User: The target is pancreatic lipase-related protein 2-like from Spodoptera.

Target sequence: MFKLAIVLAALAVIRAEDGVSNTYYLYTLENPIEPEILDPTVPFSRYSNFKITDNTVILVHGHQGSVHSDFNTLIKDAIISHQRPHNVIVVDWSSEAGQGYSEARQAVPLVAHHLADFINWLETEARLIRSTLHLVGFNLGAHIVGQAGRRLDQGLGRVGRITGLDPAASRWGSDSGRLADSDAMYVEVIHTDITGPGSNGIGTAIGDINFFVNGGSNQPGCVGHVCNHNRAYEVYAASMSNSELVGYPCSTDLQNTLNRCRGDPLHMGGLVLSKTGSNKYRVNTSGRWPY

Starting minibinder: MSESEEKVQRAERVLEMLMRRGERYANRGNDDDASSDRADYYLMLLQAFAVRLGERYGSSSDDDESSEEVQELAQQAAQKAAELLRQRRRRR

Predicted complex (target, then binder):
């Protein structure tokens, strides 16, 4: 009795005090401009735009982001205009993401927990099939989608795909909570700002496949780490329509650095769930759209 | 609403979204490089979407009125995108 009461009280305290207030914005072909805000505390029957026959992509912004971030807007609009229709869900965790980096980083497990519960809600209420779910995270959002995928798995099956866009580096290098290749059936990472003092992106090849754009740093047309970092979501958005964004395999890190990667090319990014390929690839781009 | 009418309405909504964003950033693009790159992005999305609509409905060779409406929308969108891209190149 006492130990069960403590466990139940601990569970209630965790839910009551997590403090996380993710907001979920649904965009579809029915509402490409004005979102439906999905609230898992009300019956799903209140929402009319979710299409159970379409695949779903969930977008999670990074530190200091919001629903209004270019990360969300550019990628959502590319997906909405894609030849195959999708449900696009934009996650706003700006209350936590807008704080200092340390506070935002500490919120990652709680934001990921809330997101995993939301996905469970979609599975139960909207018949979402997790093996067709694609999670896309930028910066800290890459670690959020990784932890959500891991939490969902627990022996029940993995989400279909994760795309990590320049996953956050600071204090993630040895953290077991970072995005990992086991977090989805296929984990793709796009690296754009991985070297130099103040670089934002993790340099370790933590995905099944890892694309090092222009070697992973010093992006053409960029000045400074923020521009290099943001190029990750810019090239991912471009990948929806640019078939020339291809990478060549790198047998060594030196091949990547010296731009000597060679072999059969693979397209970076896109929305194909059954994508294949593993290890490290170098993609060379220009400094201007469409890269 | 019929399946054909839904196709036209979906195409109209997406084309309207891309056109509005392309015009918004094109109007701002004279102020900074970031807005200029965003304008190019949306205008190219508009062109790509319009081409795909034309291929999807034009190649079906069905003379369905919904297919004709979508083709007309696609042609108008592609012409508008090309016009805006030409105007941007002349100003730059």
């Amino acid at each position: 009795m006492f130990k069960l009461a403590i466990v139940l009280a601990a569970l209630a305290v965790i839910r009551a005090e997590d403090g996380v207030s993710n907001t979920y914005y649904l965009y579809t072909l029915e509402n490409p401009i004005e979102p439906e805000i999905l609230d898992p505390t009300v019956p799903f029957s209140r929402y009319s735009n979710f299409k159970i026959t379409d695949n779903t992509v969930i977008l999670v912004h990074g530190h200091q982001g919001s629903v209004h971030s270019d990360f969300n807007t550019l990628i959502k609009d590319a997906i909405i205009s894609h030849q195959r229709p999708h449900n696009v869900i934009v996650v706003d965790w700006s209350s936590e993401a807008g704080q200092g980096y340390s506070e935002a980083r500490q919120a990652v497990p709680l934001v990921a927990h809330h997101l995993a519960d939301f996905i469970n809600w979609l599975e139960t209420e909207a018949r979402l099939i997790r093996s067709t779910l694609h999670l896309v995270g930028f910066n800290l959002g890459a670690h959020i989608v990784g932890q959500a995928g891991r939490r969902l798995d627990q022996g029940l099956g993995r989400v279909g795909r994760i795309t990590g866009l320049d996953p956050a580096a600071s204090r993630w290098g040895s953290d077991s909570g970072r995005l990992a290749d086991s977090d989805a059936m296929y984990v793709e990472v796009i690296h754009t700002d991985i070297t130099g003092p103040g670089s934002n992106g993790i340099g370790t090849a933590i995905g099944d496949i890892n694309f090092f754009v222009n070697g992973g740093s010093n992006q053409p047309g960029c000045v400074g780490h923020v521009c290099n970092h943001n190029r990750a979501y810019e090239v991912y958005a471009a990948s929806m329509s640019n078939s020339e964004l291809v990478g060549y395999p790198c047998s060594t890190d030196l091949q990547n650095t010296l731009n000597r990667c060679r072999g059969d090319p693979l397209h970076m990014g896109g929305l194909v769930l059954s994508k294949t390929g593993s290890n490290k690839y170098r993609v060379n781009t220009s400094g201007r759209w469409p890269y | 609403m019929s399946e054909s009418e839904e196709k036209v309405q979906r195409a109209e909504r997406v084309l309207e979204m891309l056109m509005r964003r392309g015009e918004r950033y094109a109007n701002r693009g004279n102020d900074d490089d970031a807005s200029s790159d965003r304008a190019d992005y949306y205008l190219m999305l508009l062109q790509a979407f319009a081409v795909r609509l034309g291929e999807r409905y034009g190649s079906s060779s069905d003379d369905d009125e919904s297919s004709e409406e979508v083709q007309e929308l696609a042609q108008q969108a592609a012409q508008k995108a090309a016009e805006l891209l030409r105007q941007r190149r002349r100003r730059r």

Every structure and binding outcome discussed here is a computational prediction, not a measurement.

What happens when the binder takes R13L, V14A, R38Y and F49H together?

Advisor: Predicted binding is reduced, so the start remains the working design. On helix 1, R13 forms a salt bridge with target E30, whereas L13 has no lasting contact. On helix 2, R38 pairs with target D70 and E234, whereas Y38 rests against target W289. The binder shifts, bringing A14 and H49 against target P32. Losing the charge pairs plausibly hurts, though no single swap can be blamed.

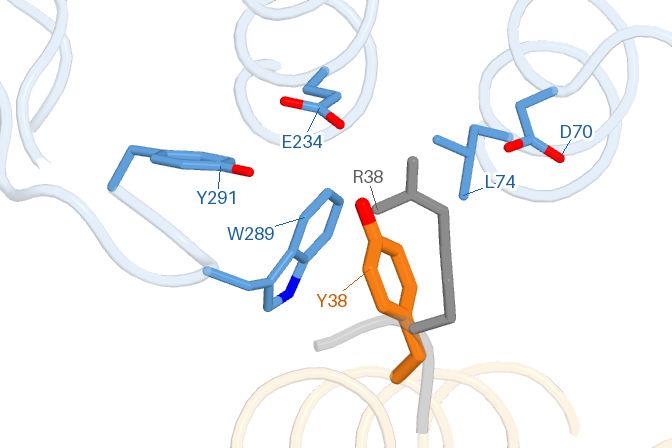
R38Y near target D70, L74, E234 and W289, with the old side chain gray, the new one orange and target residues blue. Throughout, dashed lines are the polar contacts of just the one model drawn; the description keeps to bonds found in a majority of the models.

User: What about M44D and R52H on helix 2?

Advisor: This mutant comes out ahead in the prediction and becomes the working design. M44 lies against target W289 and P290, while D44 hydrogen-bonds to W289. H52 loses the arginine's hydrogen bond to the backbone of target S81 but stays against Q83. Binder D33 also gains a salt bridge with target R288, so better polar pairing with that loop may explain the gain.

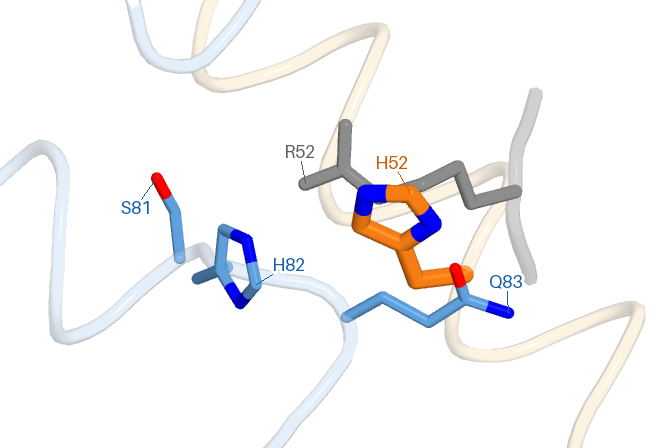
R52H beside target S81, H82 and Q83.

User: And E6R?

Advisor: It is predicted to be neutral and is not kept. E6, on helix 1, has no stable target contact, and R6 only grazes target E30, apparently too little for the opposite charges to matter.

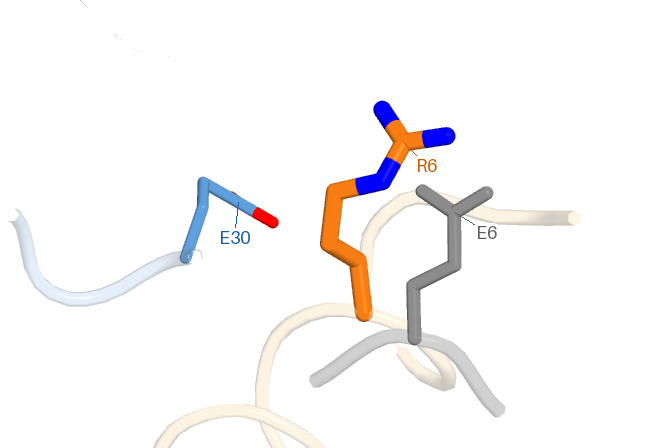
E6R with target E30.

User: How does Y42A fare?

Advisor: It is predicted to be strongly deleterious and is dropped. Y42, on helix 2, sits against target L74 and D77 and hydrogen-bonds to D77. Alanine has neither ring nor hydroxyl and loses these contacts. Helix 1 gains packing against target I33 and I80, which evidently does not compensate.

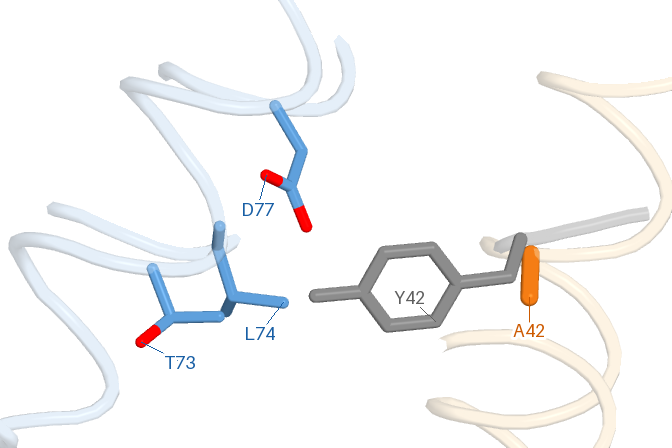
Y42A facing target T73, L74 and D77.

User: What do R21S and Y41L do?

Advisor: They are predicted to impair binding severely, so the working design stands. There, R21 on helix 1 forms a salt bridge with target D77, and Y41 on helix 2 lies against target L74 and W289. The mutant cannot be placed reliably, leaving its contacts unknown. The missing charge, the missing ring or both could be responsible.

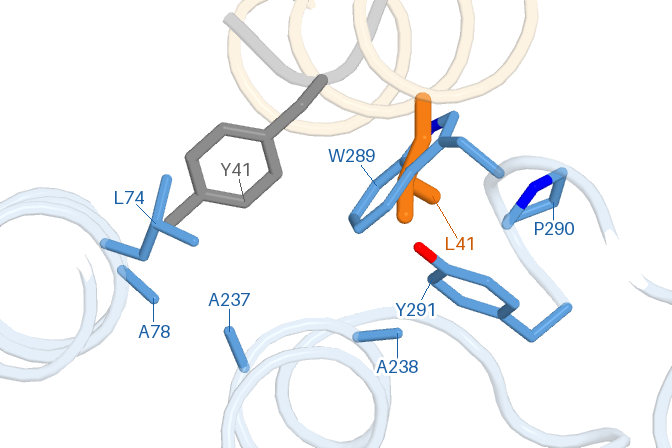
Y41L laid onto the earlier design's pose, near target L74, A78, A237 and W289.

User: And R21M with Y42R?

Advisor: This mutant comes out far behind in the prediction and is discarded. It has no trustworthy docked position. Both original side chains engage target D77, and an arginine at 42 apparently cannot stand in for them, despite its complementary charge.

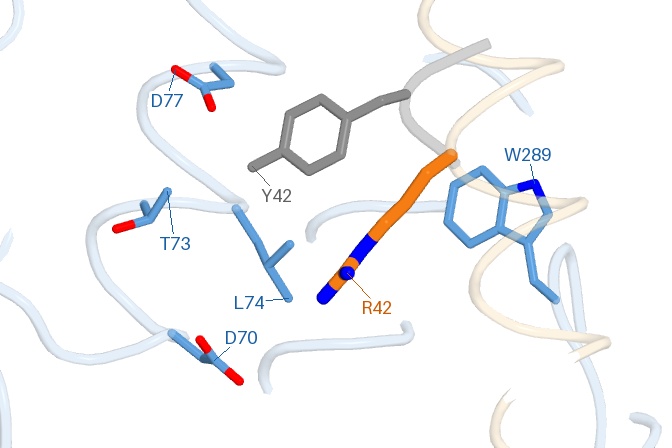
Y42R laid onto the earlier design's pose, near target D70, L74 and D77.

User: What about R88L on helix 3?

Advisor: Predicted binding is improved, and L88 joins the working design. Neither side chain makes steady contact with the target. Elsewhere, binder H52 gains a hydrogen bond to the backbone of target Q83, and binder R92 no longer sits near the similarly charged target R288. Any effect seems indirect, since contacts at position 88 do not explain it.

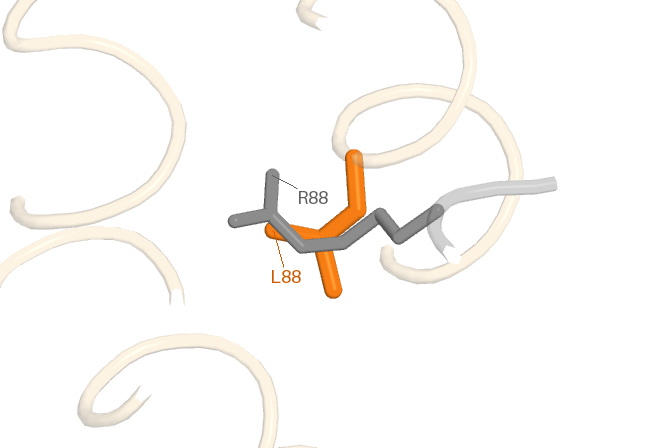
R88L, with no target residue close enough to be drawn.

User: What happens with R20Y, R38H, D40N and Y41E?

Advisor: Predicted binding is greatly reduced, and none is retained. In the working design, R20 brushes target I33, R38 pairs with target D70 and E234, and D40 and Y41 touch target W289. No dependable arrangement emerges for the mutant. Removing a positive charge near those acids and putting glutamate against a hydrophobic patch are both plausible causes.

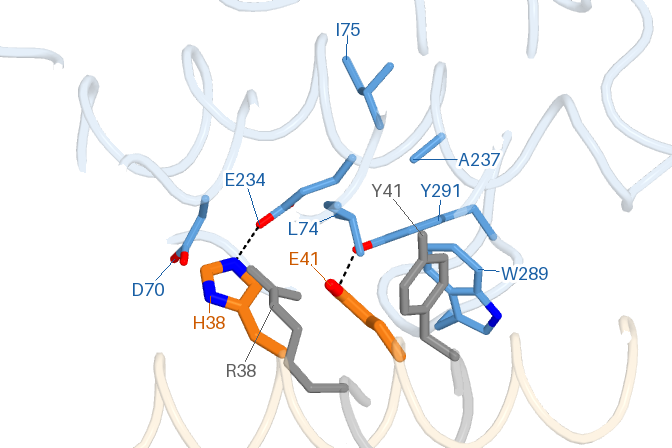
Y41E and R38H among target D70, L74, E234 and W289.

User: And R10K with Y42A?

Advisor: The pair is predicted to be highly deleterious and is set aside. R10, on helix 1, forms a salt bridge with target E30, and Y42 hydrogen-bonds to target D77, but the mutant's placement is too uncertain to read contacts. Y42A alone already carries a large penalty, so this says little about lysine at 10.

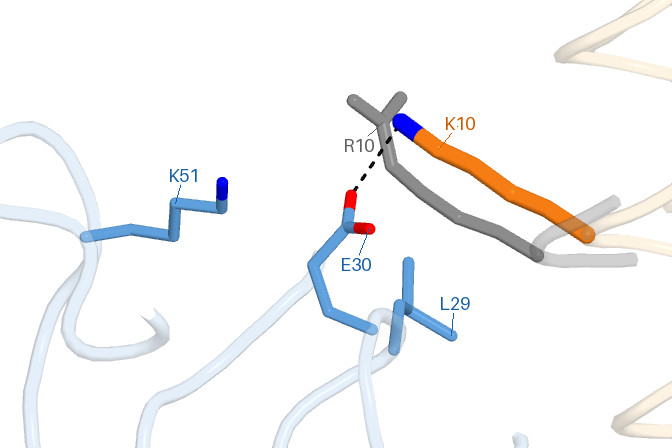
R10K near target L29, E30 and K51.

User: What does L18P do?

Advisor: It falls far behind in the prediction, so leucine stays. L18 only skims target S81, yet the mutant has no reliable binding position. Proline lacks the backbone hydrogen that a helix needs, so distortion of helix 1 is a likelier cause than the lost contact.

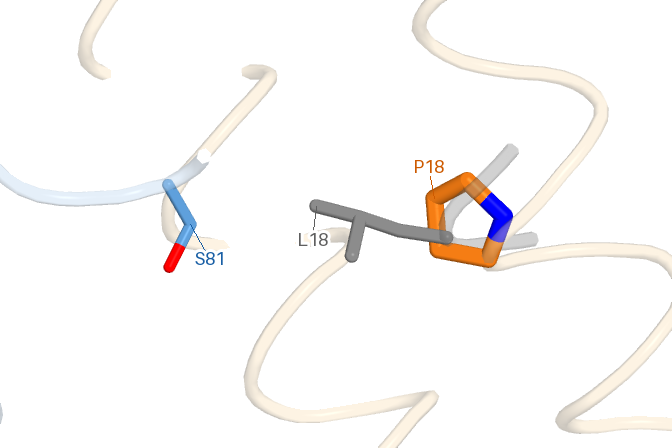
L18P beside target S81.

User: How about E6R with Y41F?

Advisor: Predicted binding is essentially unchanged, and the working design stays as it is. Neither residue at 6 holds a target contact. F41 gives up tyrosine's hydrogen bonds to the backbone of target L74 and A78 but nestles against both residues and W289. This suggests that the ring matters more than the hydroxyl.

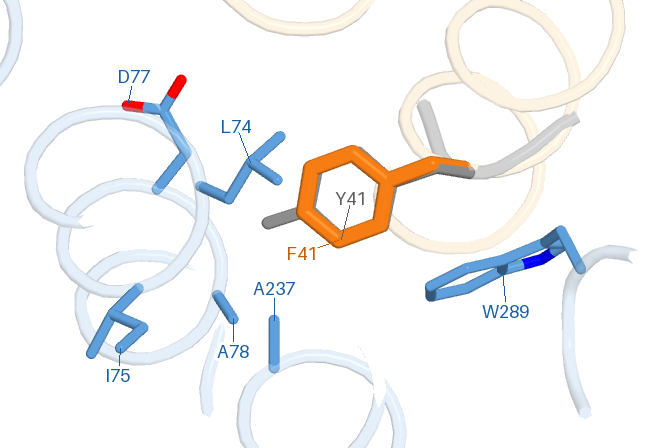
Y41F among target L74, A78, A237 and W289.

User: And D40A with Y41F?

Advisor: This pair is predicted to be beneficial, and both swaps are carried forward. A40 touches target W289 as D40 does, and F41 fits against target L74, A237 and W289. Binder D37 gains a hydrogen bond to the W289 backbone, and binder Y42 regains contact with target L74. Small, helix-favoring alanine may suit the tryptophan better than aspartate does, though D40A is not tested alone.

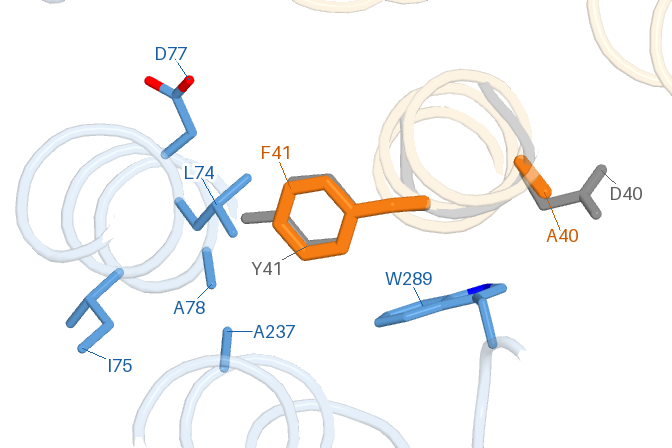
Y41F and D40A near target L74, A237 and W289.

User: What about D37N and F49K on helix 2?

Advisor: They are predicted to impair binding and are not adopted. N37 hydrogen-bonds to the target backbone at G287 and W289 but loses aspartate's salt bridge with R288. F49 rests on target S81, whereas K49 only brushes that area. Either loss could contribute.

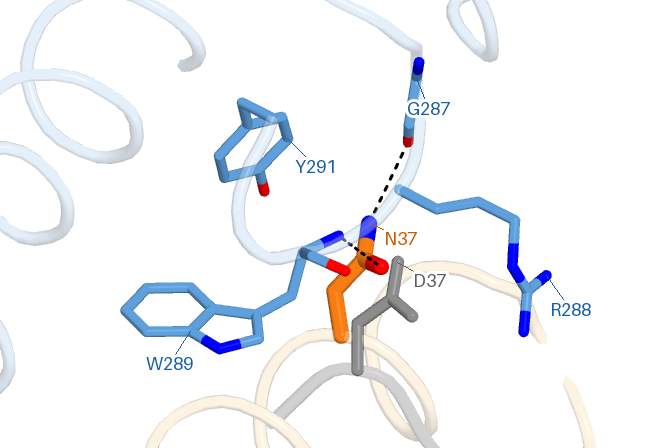
D37N beside target G287, R288 and W289.

User: And R10Q, E16K, S61D and R86E?

Advisor: Together they are predicted to improve binding, and all enter the working design. Q10 stays against target L29 and E30, replacing arginine's salt bridge to E30 with a hydrogen bond. Binder positions 16 on helix 1, 61 in a loop and 86 on helix 3 have no lasting target contact before or after. The contacts leave the gain unexplained.

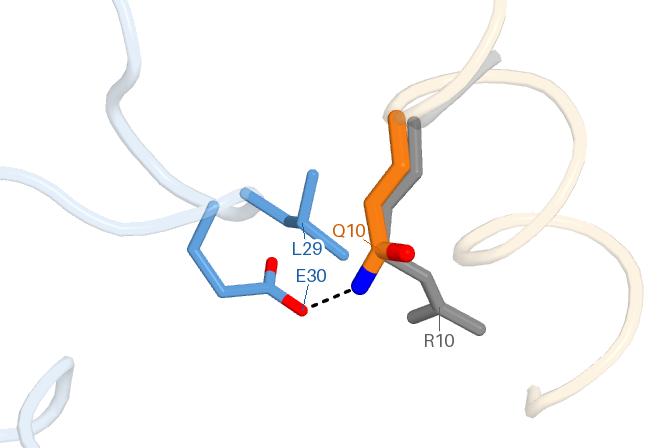
R10Q with target L29 and E30.

User: Which design is best overall?

Advisor: The current working design, which comes out far ahead of the start in the prediction and has a confidently modelled interface. It carries R10Q, E16K, D40A, Y41F, M44D, R52H, S61D, R86E and R88L.

Final sequence: MSESEEKVQQAERVLKMLMRRGERYANRGNDDDASSDRAAFYLDLLQAFAVHLGERYGSSDDDDESSEEVQELAQQAAQKAAELLEQLRRRR

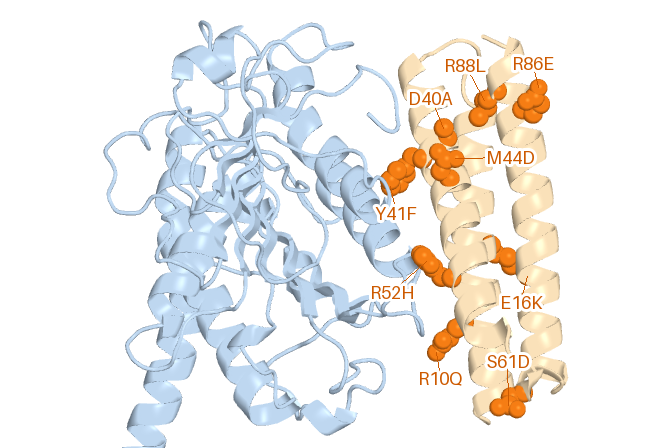
The whole final complex, with the target pale blue, the binder pale orange and side chains that differ from the start as orange spheres.

User: What does this target want from a binder?

Advisor: The predictions favor an aromatic center on helix 2. The clearest case is Y42, which meets target L74 and hydrogen-bonds to D77. Beside it, position 41 accepts phenylalanine or tyrosine against target L74 and W289.

Around that center they favor complementary charges: binder R21 for target D77, binder R38 for target D70 and E234, and binder D33 and D37 for target R288. Small A40 and hydrogen-bonding D44 suit target W289, while F49 covers target S81 and polar Q10 meets target E30. These preferences are less certain, since they rest on modelled contacts and combined swaps.

The predictions argue against trimming Y42 to alanine or putting proline at 18 in helix 1. They also disfavor combinations that remove the ring at 41 or 49, or the charge at 21, 37 or 38.